User: Which surface does this minibinder cover on its target, a bacterial VOC family protein?

Target: MSFAMHATKLVVRDVPAAERFYTGLGLKLVSRNIGGEGDVHQEQSWLSVTGDMTSHVLILTRFVELPPPPNPTYPGEIWLCFMVPDVDEAIAGIEAAGGKTRRAGEDRPEHAVRAAVVTDPEGHVLELVGPMKAGG

Starting binder: SEAVKELAKPFIQEALDIIVEKNIKKPEDAEKLKKEMVSLAKKEAEKTGKEGLYEEAKKLIIAMIAKILVLLYN

Structure prediction before any mutation:
Amino acid sequence: MSFAMHATKLVVRDVPAAERFYTGLGLKLVSRNIGGEGDVHQEQSWLSVTGDMTSHVLILTRFVELPPPPNPTYPGEIWLCFMVPDVDEAIAGIEAAGGKTRRAGEDRPEHAVRAAVVTDPEGHVLELVGPMKAGG
Amino acid sequence: SEAVKELAKPFIQEALDIIVEKNIKKPEDAEKLKKEMVSLAKKEAEKTGKEGLYEEAKKLIIAMIAKILVLLYN
Repeated sequence: MSFAMHATKLVVRDVPAAERFYTGLGLKLVSRNIGGEGDVHQEQSWLSVTGDMTSHVLILTRFVELPPPPNPTYPGEIWLCFMVPDVDEAIAGIEAAGGKTRRAGEDRPEHAVRAAVVTDPEGHVLELVGPMKAGG
Repeated sequence: SEAVKELAKPFIQEALDIIVEKNIKKPEDAEKLKKEMVSLAKKEAEKTGKEGLYEEAKKLIIAMIAKILVLLYN
């Protein structure tokens, strides 16, 4: 018996659009589904880095029978942190896909990483972490 | 273990697809599905010489099917 964090449900207003955004970021589709009833009736897209259930699953969900929540205002409540191969390329792709930059890419030599803070099109906050620029 | 995950992975994915397509909700249908996927995993382990991984893969398949049902319907 072990403790684990298996999945995160991210409540979104537009599941197909969110799926396009997060797969464009680098996640892979695991499943699209609709299930539940009443106040748990949900339209969902399941994404993971591996495209299967053997890695953490980000579930993009809309509660079909409830009013959508307002878009979050910065800083929101939860930041999803993604390790990316190139922070600056990720930022460019995010802006092209309707996201916004909140803090530009910045090398953090004390931690040997480059980091940025962005939002998805609905305002959910993401932190991007990756290698420092060439030469360190 | 990564080897256990690799053995279990196809059967977890097949279970997910079946649950979604056939709208599996009832406990007796879920138990039947668990037994079926575990049986297929045993045959695959035997076919590929991975019998030593089967017991852990079985536990993983059963746990993941239960988790799929919770995540999908709640």

Reply: Its first and third helices cover strands bearing the target's Asn33, Trp46 and Ile59, plus loops around Gly35 and Met53. All structures and binding outcomes here are computed rather than measured. Each trial makes replacements in the best binder so far, the baseline.

User: What happens with glutamine in place of Leu71 and asparagine in place of Leu72?

Reply: The modelled interface deteriorates. Leu71 originally touches the target's Ala7, Trp46 and Ile59, and Leu72 its Asn33. The variant has no reliable placement, perhaps because polar amides suit this largely nonpolar patch poorly.

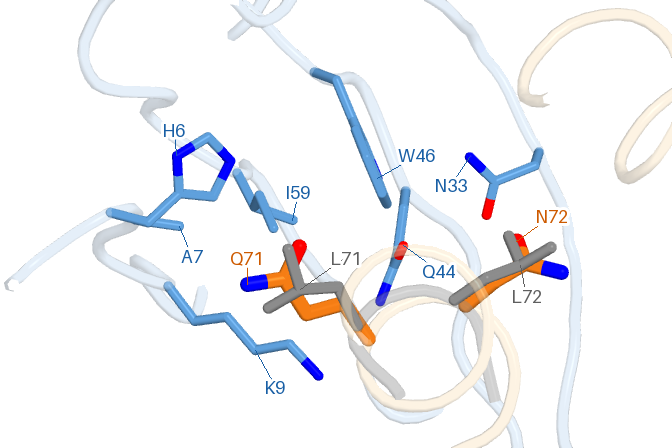
Gln71 and Asn72 near target Trp46 and Asn33, with old side chains gray, new ones orange and target residues blue. Only one of the repeated predictions is pictured each time, with dashes for its possible hydrogen bonds; some don't hold up in repeat predictions, and the text doesn't count them.

User: And phenylalanine in place of Tyr54, proline in place of Leu72 and asparagine in place of Tyr73?

Reply: These are predicted to impair binding. Leu72 and Tyr73 meet the target's Asn33 and Gly35, while Tyr54 has no steady partner. The new arrangement is uncertain. Proline may disturb the helix, but its effect isn't isolated.

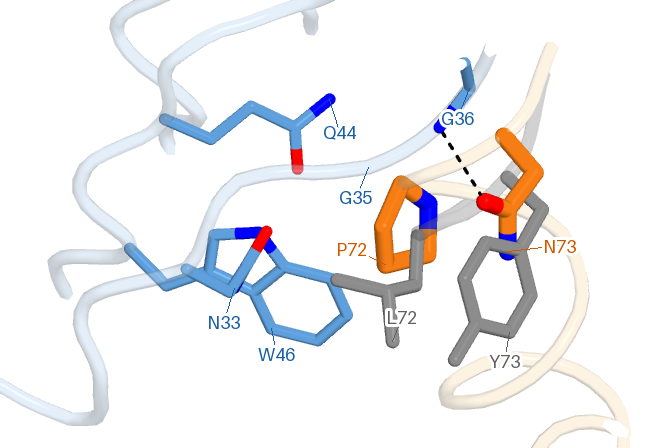
Pro72 and Asn73 near target Asn33 and Gly35.

User: Isoleucine in place of Leu16, with serine in place of Asn74?

Reply: The modelled interface deteriorates, leaving the binder's position unclear. Leu16 rests against target Ser31 and Trp46, and Asn74's backbone hydrogen-bonds to target Gln42. Isoleucine's earlier branching might fit less well.

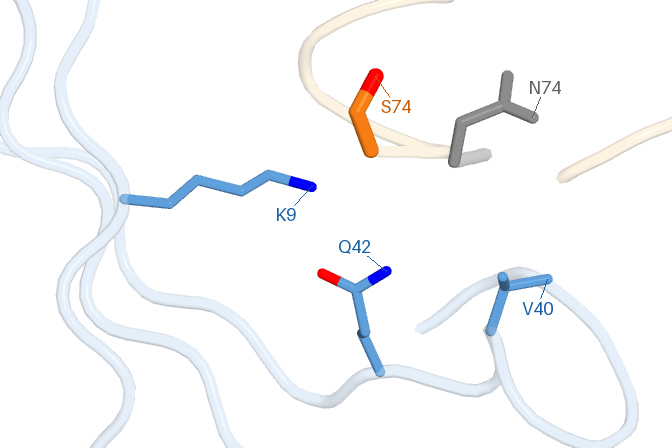
Ser74 near target Val40 and Gln42.

User: What about glutamate in place of Lys25?

Reply: Predicted binding is about the same, so the baseline stays. A salt bridge to target Glu37 disappears, suggesting it contributes little.

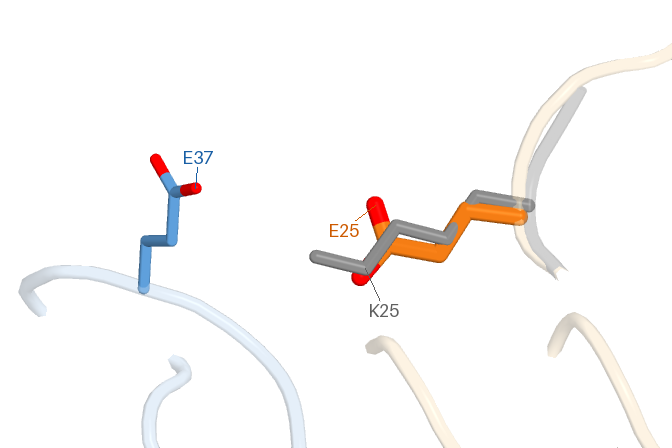
Glu25 with target Glu37.

User: Glycine in place of Lys67 and glutamate in place of Leu72?

Reply: This pair is predicted to impair binding. The old residues touch target His6 and Asn33; the new contacts cannot be assigned. Glycine could loosen the helix, or the added negative charge could be unwelcome.

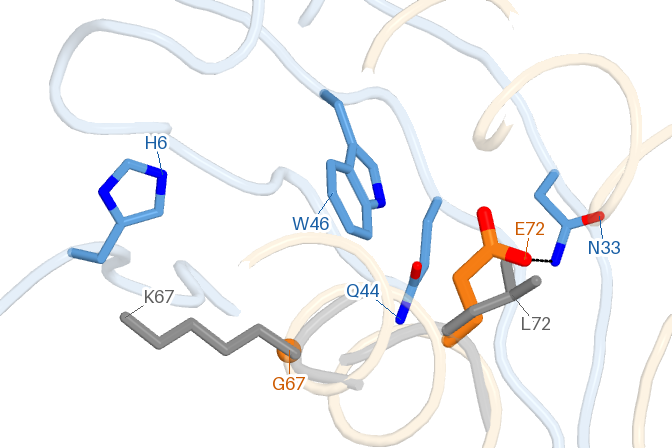
Gly67 and Glu72 near target His6 and Asn33.

User: Tryptophan in place of Leu16 and leucine in place of Val20?

Reply: The modelled interface deteriorates, and no dependable arrangement emerges. The original pair lies against target Ser31, Trp46 and Asn33, where larger side chains may lack room.

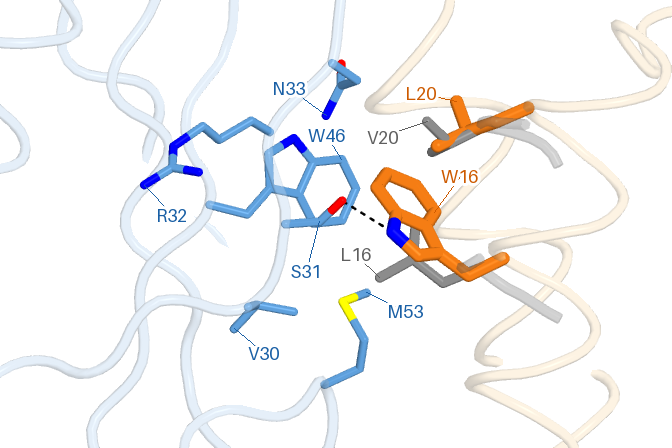
Trp16 and Leu20 near target Ser31, Asn33 and Trp46.

User: Lysine in place of Met64 and aspartate in place of Leu71?

Reply: They are predicted to impair binding. Met64 covers target His6 and Met53, and Leu71 the Trp46 patch. Burying charges there is probably costly, though the variant's placement is unresolved.

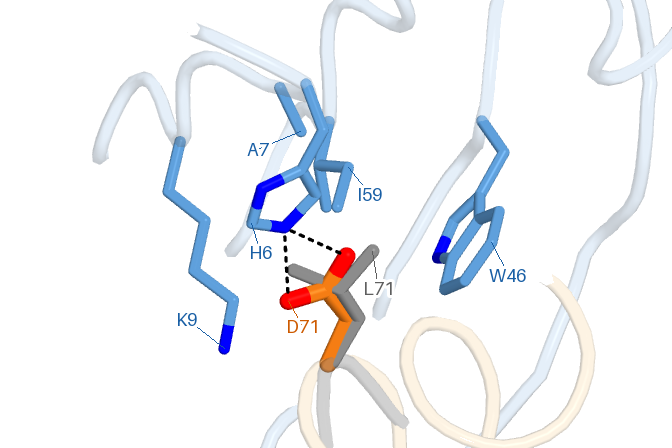
Asp71 near target Trp46 and Ile59.

User: How does phenylalanine in place of Ile12 fare?

Reply: Predicted binding holds level, and the baseline keeps Ile12. Contact shifts from target Met53 to Thr54, while binder Lys5, Lys9 and Met64 lose some packing, possibly offsetting any gain.

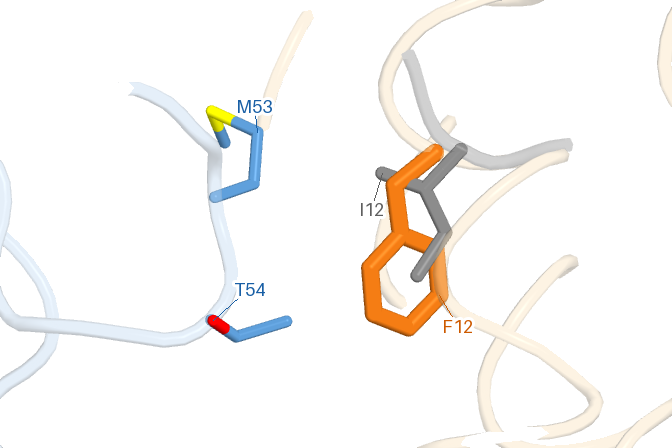
Phe12 near target Met53 and Thr54.

User: Methionine in place of Leu71 and asparagine in place of Tyr73?

Reply: The modelled interface improves, making this the baseline. Flexible, nonpolar Met71 still covers target Trp46 and Ile59, exchanging Ala7 for His6. Asn73 hydrogen-bonds to the target's Gly36 backbone, where tyrosine leaned on Gly35. The backbone bond to target Gln44 passes from binder position 71 to 72, and binder Gln13 gains contacts with target Asp52 and Met53. Neither replacement can take sole credit.

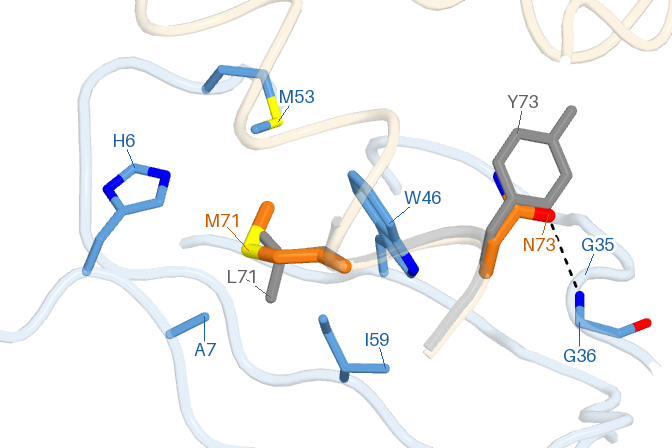
Met71 and Asn73 near target Trp46, Ile59 and Gly36.

User: Leucine in place of Gln13 and tyrosine in place of Leu16?

Reply: The modelled interface deteriorates sharply, with no trustworthy placement. Leucine's side chain cannot reproduce Gln13's hydrogen bond to the target's Met53 backbone, and tyrosine may crowd Leu16's spot beside target Trp46.

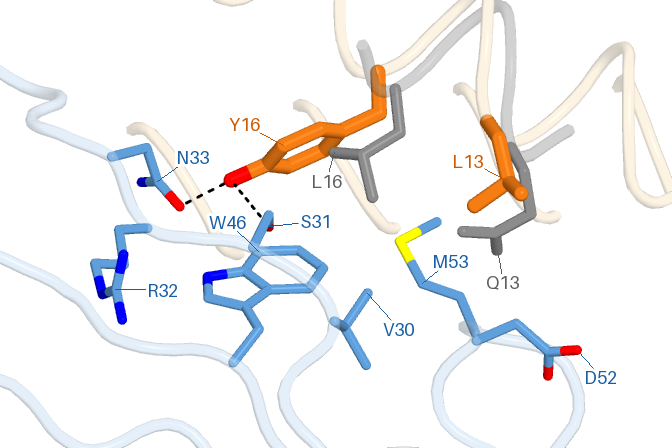
Leu13 and Tyr16 near target Trp46 and Met53.

User: Tryptophan in place of Met64?

Reply: It is predicted to impair binding. The ring still touches target His6 and Met53, but binder Gln13, Leu16 and Ile68 lose their Met53 contacts. Its bulk plausibly displaces them.

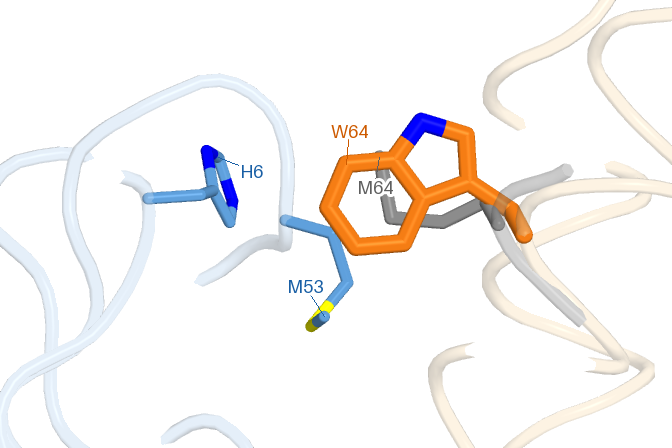
Trp64 near target His6 and Met53.

User: Lysine in place of Leu72?

Reply: This is predicted to improve binding greatly, and joins the baseline. Lysine gives up target Gly35 but preserves the contacts with Asn33, Trp46 and Gln44, adding a hydrogen bond to Ile34's backbone. Its hydrocarbon stem apparently does leucine's job while its amine reaches a polar partner.

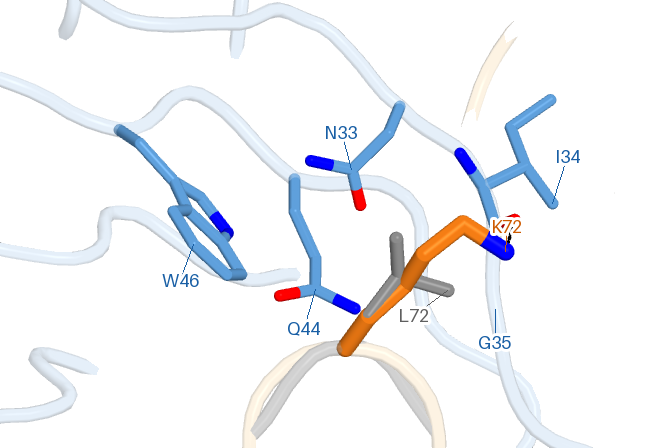
Lys72 near target Asn33, Ile34 and Trp46.

User: Arginine in place of Ile68?

Reply: The modelled interface deteriorates severely. Ile68 sits against target Trp46 and Met53, whereas the variant cannot be placed reliably. A long, charged side chain probably fits badly against these hydrophobic residues.

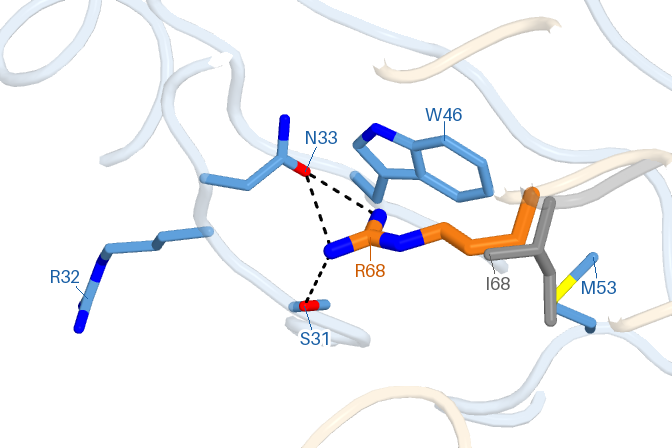
Arg68 near target Trp46 and Met53.

User: Glutamate in place of Lys59?

Reply: Predicted binding is essentially unchanged, and the baseline stands. Neither residue steadily touches the target, which probably explains why reversing the charge matters little.

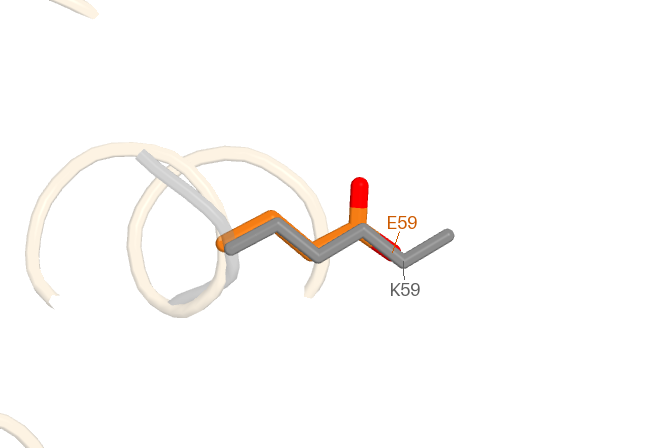
Glu59, with no target residue close enough to draw.

User: Phenylalanine in place of Ile12, arginine in place of Gln13 and isoleucine in place of Lys34?

Reply: Together they are predicted to improve binding, and all enter the baseline. Phe12 adds target Thr54 to the existing Met53 contact. Arg13 leaves target Asp52 and Met53 to hydrogen-bond with Val30's backbone, and binder Leu16 also loses Met53. Position 34 has no steady target contact either way. Phenylalanine alone is neutral in the earlier trial, so the gain may depend on its companions or the changed baseline.

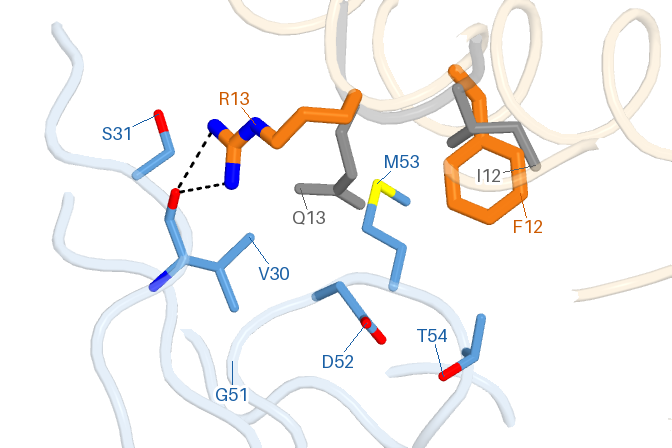
Phe12 and Arg13 near target Val30, Met53 and Thr54.

User: Histidine in place of Lys5 and tyrosine in place of the binder's Lys9?

Reply: These are predicted to impair binding heavily. Position 5 only grazes target Thr54 before and after. Tyr9 touches target Asp52 but loses lysine's salt bridge to it and its Thr54 contact. Binder Phe12 and Lys72 also part from target Thr54 and Trp46, respectively, although Met71 gains a backbone bond to target Gln44. The lost charge pairing is a plausible cause.

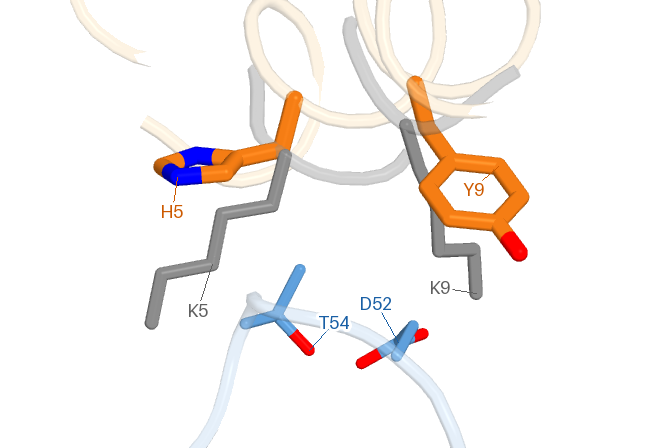
His5 and Tyr9 near target Asp52 and Thr54.

User: Glutamine in place of Arg13, leucine in place of Met71 and phenylalanine in place of Asn73?

Reply: The modelled interface deteriorates. Gln13 returns from target Val30 to Asp52 and Met53, and Leu71 regains target Ala7 and Gln44. Phe73 rests on target Gly35 without the Gly36 hydrogen bond, and binder Lys72 loses target Trp46. These losses may outweigh the restored contacts.

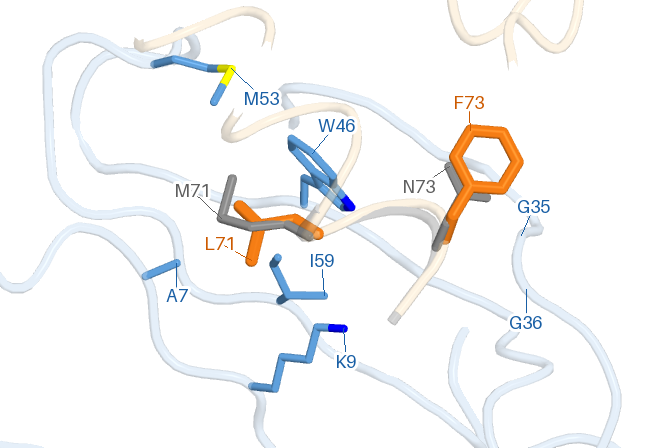
Leu71 and Phe73 near target Ala7, Gly35 and Trp46.

User: Which design comes out best overall?

Reply: The best is this sequence: SEAVKELAKPFFREALDIIVEKNIKKPEDAEKLIKEMVSLAKKEAEKTGKEGLYEEAKKLIIAMIAKILVMKNN

It carries Phe12, Arg13, Ile34, Met71, Lys72 and Asn73. Its interface is modelled with confidence, and its predicted binding is far better than the starting binder's.

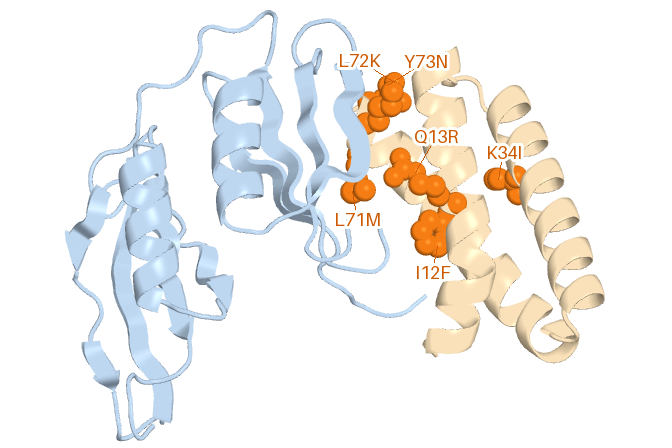
The final complex, with the target pale blue, the binder pale orange and side chains that differ from the start as orange spheres.

User: What does this target want from a binder?

Reply: The predictions favor moderately sized nonpolar side chains at binder positions 16, 64, 68 and 71, covering the target's Trp46, Met53 and Ile59. Around them, they favor polar groups that reach the target's backbone: Lys72 to Ile34, the clearest single gain, and, with shared credit, Asn73 to Gly36 and Arg13 to Val30. Position 12 accepts isoleucine or phenylalanine. Binder Lys9's salt bridge to target Asp52 looks worth keeping, while Lys25's seems dispensable.

They disfavor arginine at binder position 68 and tryptophan at 64. Combined replacements also argue, less directly, against aromatic bulk at 16, polar or charged residues at 71, shorter polar or acidic ones at 72, and proline or glycine in the third helix.